Designing a minibinder for a YwqK family antitoxin

The target is a toxin-antitoxin system YwqK family antitoxin from Winogradskyella, possibly a single domain of it.

Target sequence: MKKQLTLIVILLINLMVFGQSQDEKAPEGKIKDHKGYNDAGKLIAEGKIDEGYHKYGKWVYYHYSGVKSQEETYKNWVCVGERKRYFENGKLKEYLLYDDEGNLKECKRYYSNGQLRLESATDGQFDDWNPYFDGTVIMYHENGALMMVGQMEDKKCKGDWVYYNDDGTIKETVDKTGEYFYDD

Starting binder sequence: MERPSFSQLFWRLWYLLGQGDDDDEQDYRQAAETFAQMTPEEQAQLRSADPRLYRRALRAMRRAAR

Co-folded model of the target and the binder:
């Protein structure tokens, strides 16, 4: 009886402390539906914002043609969950995965023909479109054949990186330890 | 002539920079001009509202200065 009450209190304290790991952001004024337009009056974005222009919930963006260009979700003023970008042809261009704190965890990029071009876990990002790749980095040729496999640790290349011809034969093996890797 | 509203400057900046991986020097120049039209208070509001777009605008300013 006394141990059960103590355990429950400890669990409640741990839950409260664990659940308070991030600042809560109060809306600035009311949250309302919003549509963004370019100077020509074309719809380019829609979702919910407060009066400070902080985004809430699902946001959708459009290419000039009206084809969806991007979708993302906001919670507590940061991007969370899946973020997707699309080519003008409607095919997936980029897939990003954020955790509930807005930290970028995974990146996949595609060719316009729909083939996977790059995949990696991530360790944050150094700008909005350029993650720090982490762990195994894999790239593919447009025909789907393996192009490159390497390792990233602490934002730098580690060990041998293996490059392949589009017929699957090894083109080159290079020790890239200490080098940087970026996907332009 | 009326000064552009924050909303007009925000979405103009988004349209120039928000598609991602395009490196058009004219877009960077126009984005730098758009960002420079914001007051310091409006720039701070942009930073709070969309820190990703804010960082892209700063990059545009640096590229336009070269």
């Amino acid at each position: 009886m006394k141990k059960q009450l103590t355990l429950i209190v400890i669990l409640l304290i741990n839950l409260m402390v664990f659940g308070q790991s991030q600042d809560e952001k109060a809306p600035e004024g009311k949250i309302k539906d919003h549509k963004g337009y370019n100077d020509a009056g074309k719809l380019i974005a829609e979702g919910k914002i407060d009066e400070g222009y902080h985004k809430y919930g699902k946001w959708v963006y459009y290419h000039y043609s009206g084809v969806k260009s991007q979708e993302e979700t906001y919670k507590n003023w940061v991007c969370v969950g899946e973020r997707k970008r699309y080519f003008e042809n409607g095919k997936l261009k980029e897939y990003l995965l954020y955790d509930d704190e807005g930290n970028l965890k995974e990146c996949k990029r595609y060719y316009s023909n729909g083939q996977l071009r790059l995949e990696s876990a991530t360790d944050g990002q150094f700008d909005d479109w350029n993650p720090y790749f982490d762990g195994t980095v894999i790239m593919y040729h447009e025909n789907g054949a393996l192009m490159m496999v390497g390792q990233m640790e602490d934002k730098k290349c580690k060990g041998d990186w293996v490059y392949y011809n589009d017929d699957g034969t090894i083109k080159e093996t290079v020790d890239k330890t200490g080098e940087y890797f970026y996907d332009d | 002539m009326e000064r552009p509203s924050f909303s007009q400057l925000f979405w103009r900046l988004w349209y120039l920079l928000g598609q991602g991986d395009d490196d058009d020097e004219q877009d960077y120049r126009q984005a730098a001009e758009t960002f420079a039209q914001m007051t310091p208070e409006e720039q701070a509001q942009l930073r709070s509202a969309d820190p990703r777009l804010y960082r892209r605008a700063l990059r545009a300013m640096r590229r336009a200065a070269r």

All structures and effects on binding described here come from computer modelling, not from measurement.

What do W14F and Q45K do to the starting binder, our first template? Computed binding goes down. In helix 1, W14 lay against the target's I44 and Y61, whereas the smaller F14 meets K55, W59 and Y61. In helix 3, Q45 grazed target G52, but K45 finds no lasting partner. The binder shifts, and its W11 loses a hydrogen bond to target H34. Neither mutation can be blamed alone.

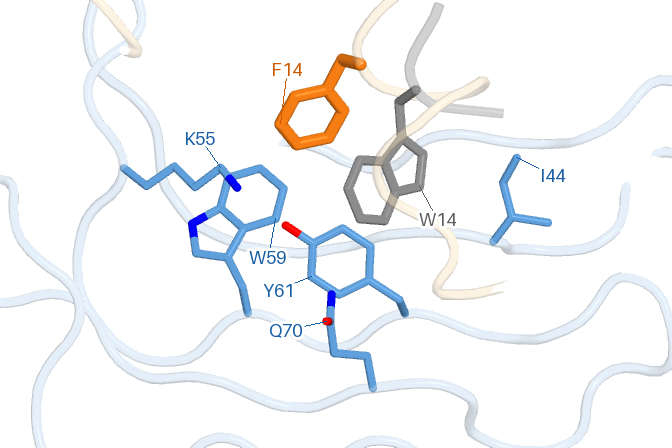
W14F near target I44, K55, W59 and Y61, with the old side chain gray, the new one orange and target residues blue. Each close-up shows one of several predicted models, with close polar atoms joined by dashes; the discussion ignores those that don't recur across predictions.

How does the starting binder fare with S7D, W14F and Q19M? This variant ranks higher and becomes the template. D7, in helix 1, keeps serine's hydrogen bond to target Y53, rests against that ring and adds a bond to target H34. A carboxylate can accept hydrogen bonds from both, which may explain the gain, though its effect is not isolated. F14 retains only target Y61, and loop residue M19 gives up a backbone hydrogen bond to target R85.

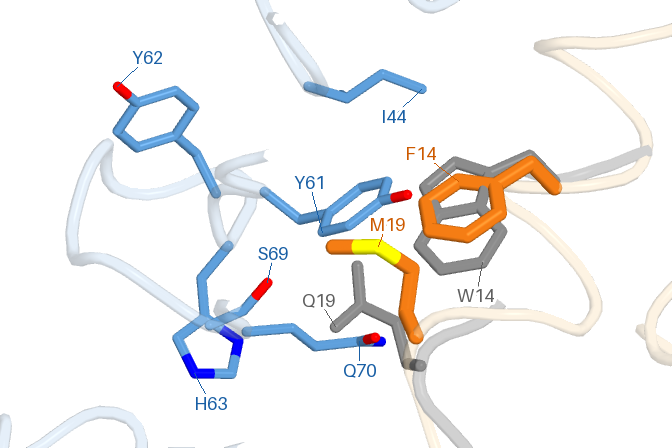
Q19M and W14F among target I44, Y61, Y62, H63 and S69.

What follows from R52F and R56H in helix 4? The variant ranks lower. R52 formed salt bridges with target E72 and D128 and hydrogen bonds with Y74 and Y98, whereas F52 simply leans on Y98 and F126. H56 loses arginine's contact with target D128, and the binder moves. These acidic partners probably suit a positive side chain better than a neutral ring.

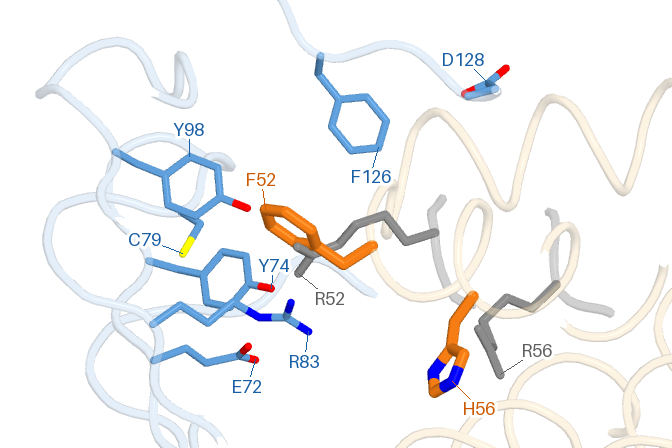
R52F and R56H near target E72, Y74, Y98, F126 and D128.

What about Y15P, A49G and R52M together? Computed binding falls sharply, and the binder cannot be placed reliably. In the template, Y15 covers target N38 and I44, A49 touches target Y53, and R52 pairs with the acidic residues. Proline and glycine both tend to destabilize helices, so the fold may suffer along with these contacts.

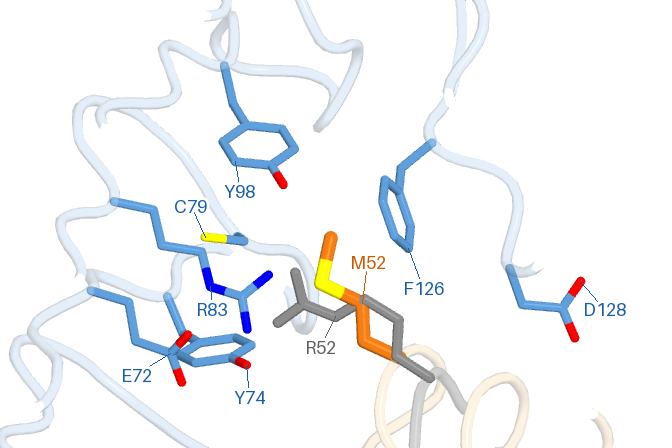
R52M beside target E72, Y74, R83, Y98 and D128.

How does helix 1 respond to D7Y, F14V and Y15M? The variant ranks far lower, with its position on the target uncertain. It removes the carboxylate that bonded to target H34 and Y53, along with the rings that met Y61, N38 and I44. Any of these losses could matter.

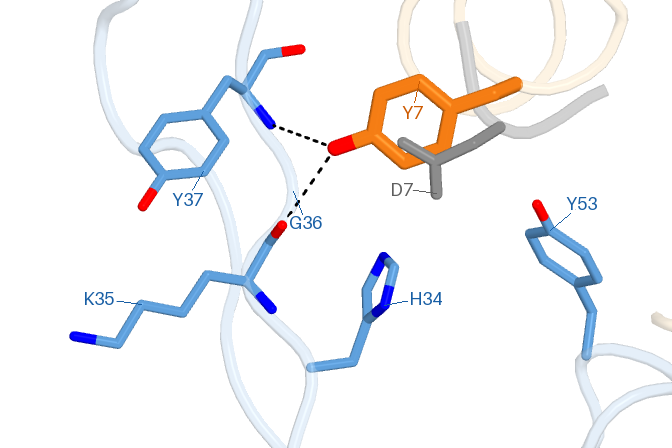
D7Y near target H34, G36 and Y53.

What is the effect of D24S and Q45K? Computed binding goes up, and both mutations enter the template. Loop position 24 has no persistent target contact before or after. Q45 only brushed the target's E51, G52 and Y53, whereas K45 hydrogen-bonds to the E51 backbone and lies along the other two. Lysine's long stem and charged tip plausibly suit this loop edge, although binder D50 and R59 lose salt bridges. Q45K also appeared in the first, lower-ranked variant, so its value seems to depend on the accompanying mutations.

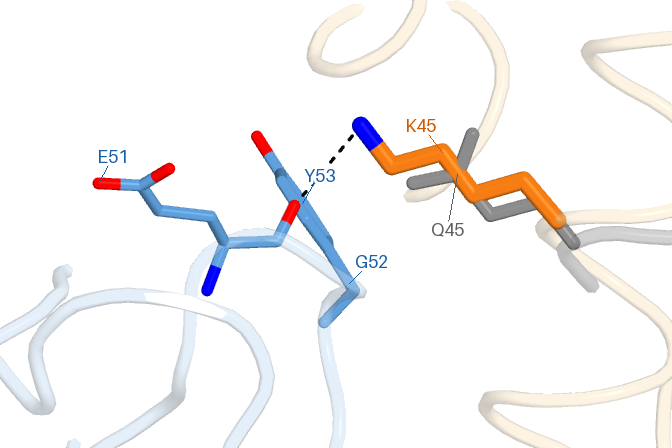
Q45K alongside target E51, G52 and Y53.

Where do K45G, A49S and R56K leave the design? It ranks below the template. G45 loses the bond to target E51 and only skims G52. Yet S49 touches target H54 as well as Y53, K56 settles against target D128 and W129, and binder D50 regains its salt bridge to target K55. Losing the lysine at 45 may outweigh these additions.

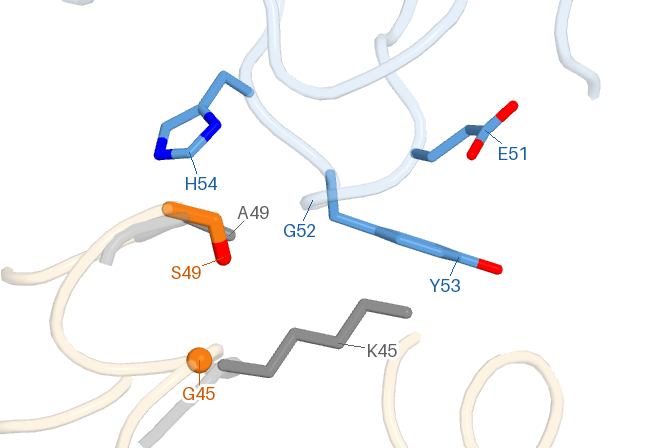
A49S and K45G near target E51, G52, Y53 and H54.

What happens with W11N, K45N and A49M? Computed binding drops steeply, and no dependable arrangement emerges. W11 spread across target H34, G36, I44, A45 and W59 and hydrogen-bonded to H34. Asparagine is probably too small and polar to replace it, but the variant also shortens K45 and enlarges A49, both next to target Y53.

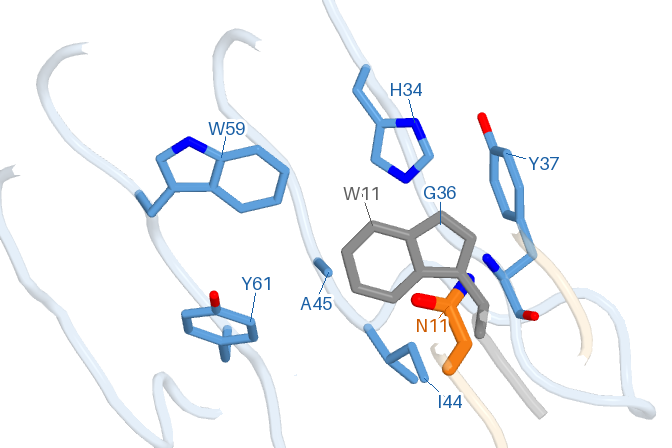
W11N facing target H34, G36, I44, A45 and W59.

How do F6Y, G20L and A49L compare with the template? They rank much lower, leaving the binding geometry unresolved. F6, in helix 1, and A49 both touched target Y53, where larger side chains may not fit. Loop residue G20 bonded to target R85 through its backbone, perhaps in a shape that leucine adopts less easily.

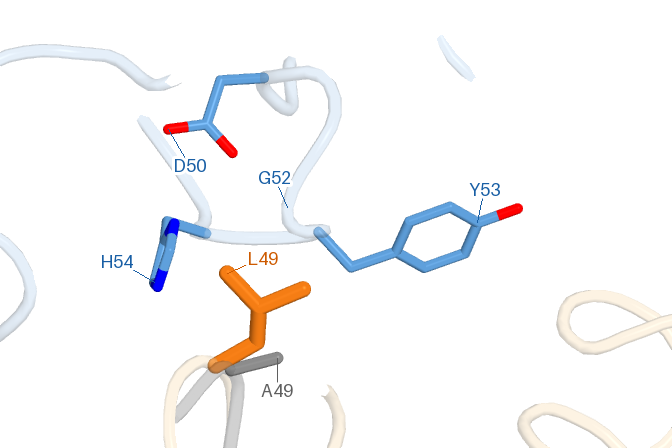
A49L near target G52, Y53 and H54, with the variant laid onto the earlier design's pose.

What comes of F10V, M19V and S48T? There is a large fall in computed binding, with no trustworthy placement. F10, in helix 1, met target Y53, M19 made only glancing contacts, and S48, in helix 3, hydrogen-bonded to target H54. Valine lacks the reach of an aromatic ring, and both valine and threonine branch near the backbone, which can strain a helix.

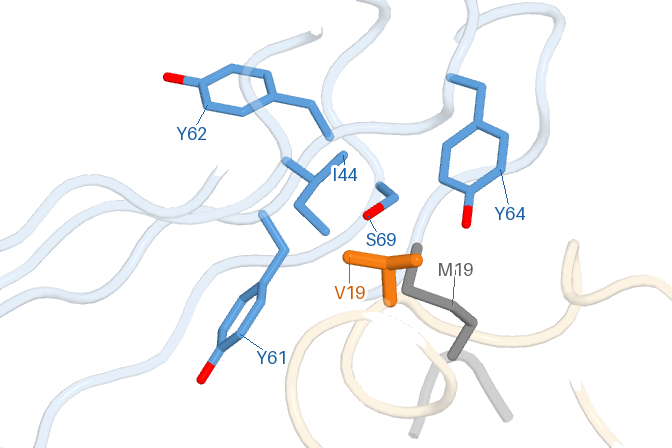
M19V near target Y61, Y62, Y64 and S69.

And if helix 1 carries D7L, F10V and R12K? The ranking is again far lower and the complex poorly defined. Leucine cannot reproduce D7's hydrogen bonds, and V10 removes a ring beside target Y53. K12 keeps the charge that paired R12 with target D39, so it looks the mildest change, though this variant cannot confirm that.

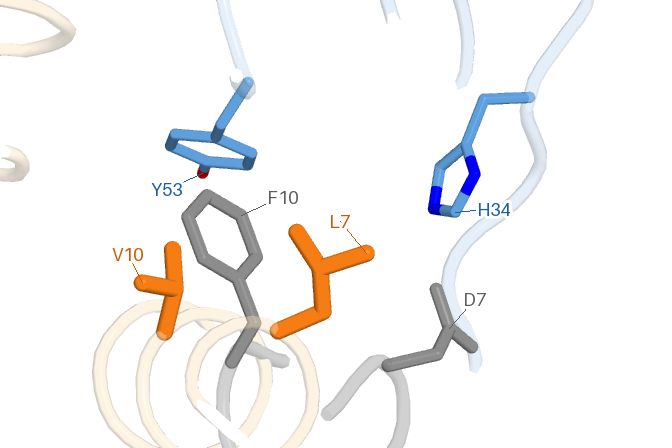
D7L and F10V next to target H34 and Y53.

What does the pair F6L and D7V do? Computed binding goes down heavily, and the model cannot settle on a placement. Both original residues contacted target Y53, and D7 also bonded to H34. The replacements offer neither a ring nor hydrogen-bonding side chains, suggesting that hydrophobicity alone is not enough here.

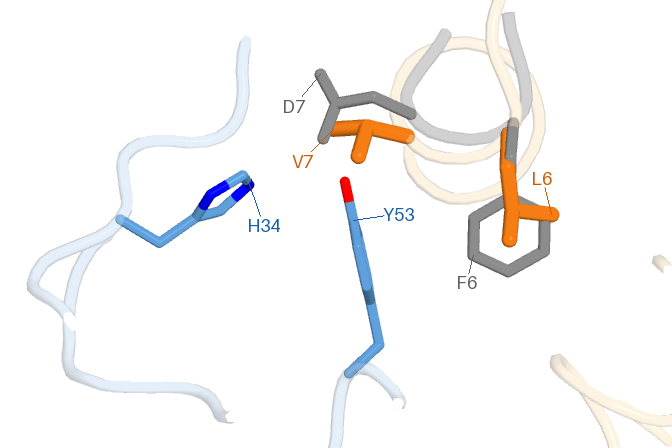
D7V and F6L by target H34 and Y53, with the variant laid onto the earlier design's pose.

How do Y15F and A49L turn out? The variant ranks far below the template, with no reliable docking. Y15 lay against target N38 and I44, and phenylalanine removes only its hydroxyl. Crowding of target Y53 by L49 seems the likelier cause, in line with the other bulky replacements of A49, but the hydroxyl could matter too.

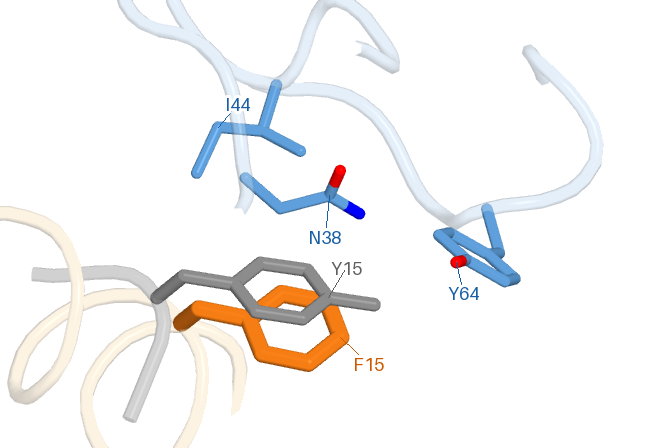
Y15F near target N38, I44 and Y64.

What changes with K45Y and A49G in helix 3? Computed binding is much reduced. Y45 loses the backbone bond to target E51, and both new residues make only faint contact around target G52 and Y53. Binder D7 also stops resting against Y53, though D50 regains its salt bridge. Glycine may be too small or flexible to support this patch as alanine does.

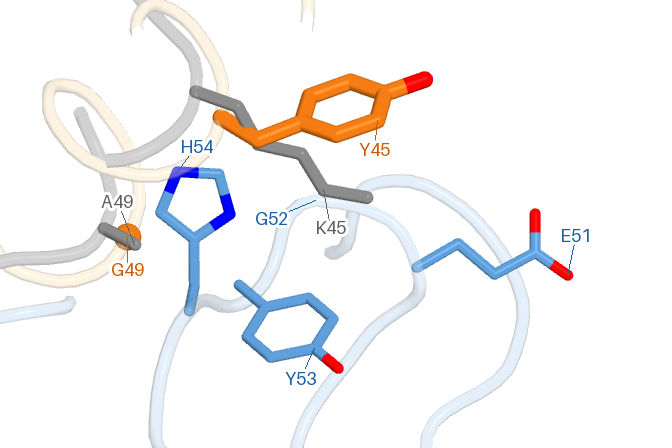
K45Y and A49G beside target E51, G52, Y53 and H54.

What do K45L and R52M bring? They lower the ranking. L45 still touches target G52 but cannot hydrogen-bond to E51. Binder M52 stays against target D128 without the salt bridge, which binder R59 now supplies, and S48 loses its bond to target H54. Arginine at 52 sat near the like-charged target R83, but removing that charge does not rescue this variant.

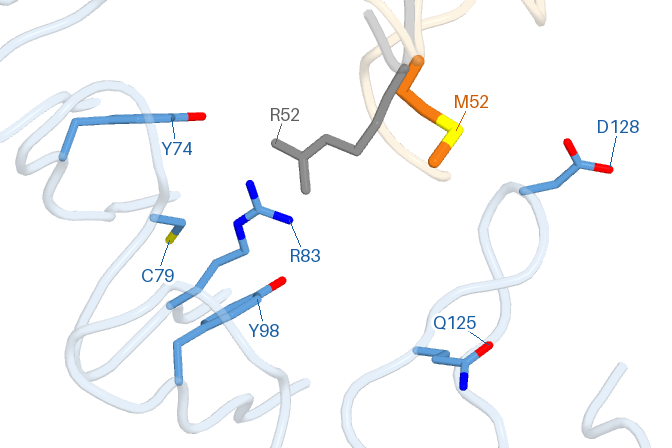
R52M near target R83, Y98 and D128.

What is the result of F6M and G20L? Computed binding declines greatly. M6 still contacts target Y53, but L20 loses the backbone bond to target R85. The binder shifts, and both D7 and W11 lose their hydrogen bonds to target H34. Either mutation might have displaced helix 1.

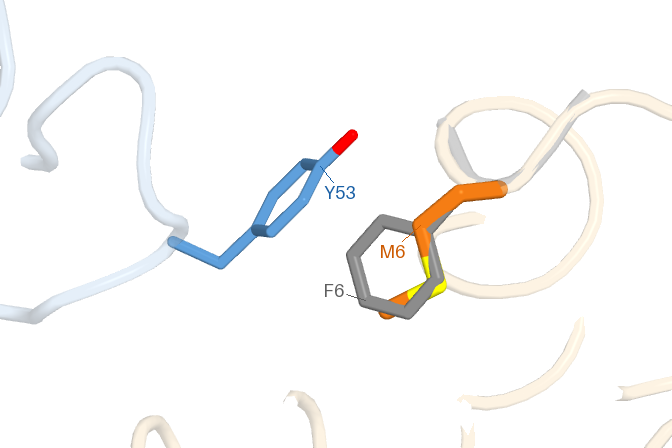
F6M against target Y53, with the old binder laid onto the new pose.

The best design overall carries S7D, W14F, Q19M, D24S and Q45K. It ranks far higher than the starting binder, and its interface is predicted with confidence.

Final binder sequence: MERPSFDQLFWRLFYLLGMGDDDSEQDYRQAAETFAQMTPEEQAKLRSADPRLYRRALRAMRRAAR

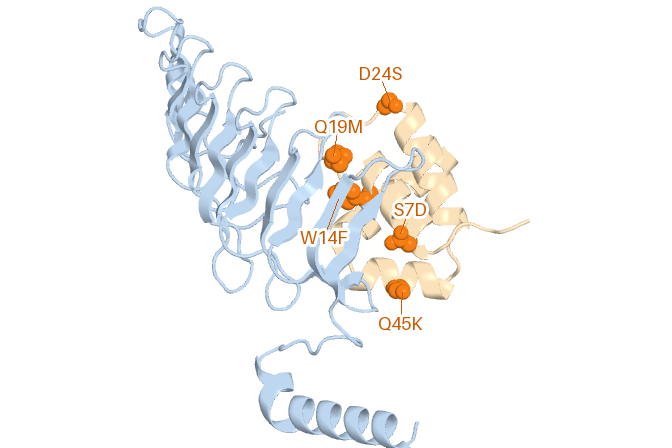
The final complex, with the target pale blue, the binder pale orange and side chains that differ from the start as orange spheres.

The predictions favor a binder that surrounds target Y53 with aromatic rings at positions 6 and 10, a small alanine at 49, an aspartate at 7 that also bonds to target H34, and a lysine at 45 that reaches the target's E51 backbone. Along helix 1, they favor tryptophan at 11 over the patch around target I44 and W59, phenylalanine at 14 against Y61, and tyrosine at 15 against N38 and I44.

Polar contacts complete the modelled interface: binder R12 with target D39, the G20 backbone with R85, D21 with R85 and K93, S48 with H54, and R52 with D128. The predictions argue against hydrophobic residues at 7, bulk at 20 or 49, glycine in helix 3, loss of charge at 45 or 52, and removal of the helix 1 rings. Because every variant combines mutations, these preferences are inferred from patterns, and none is established for a single position.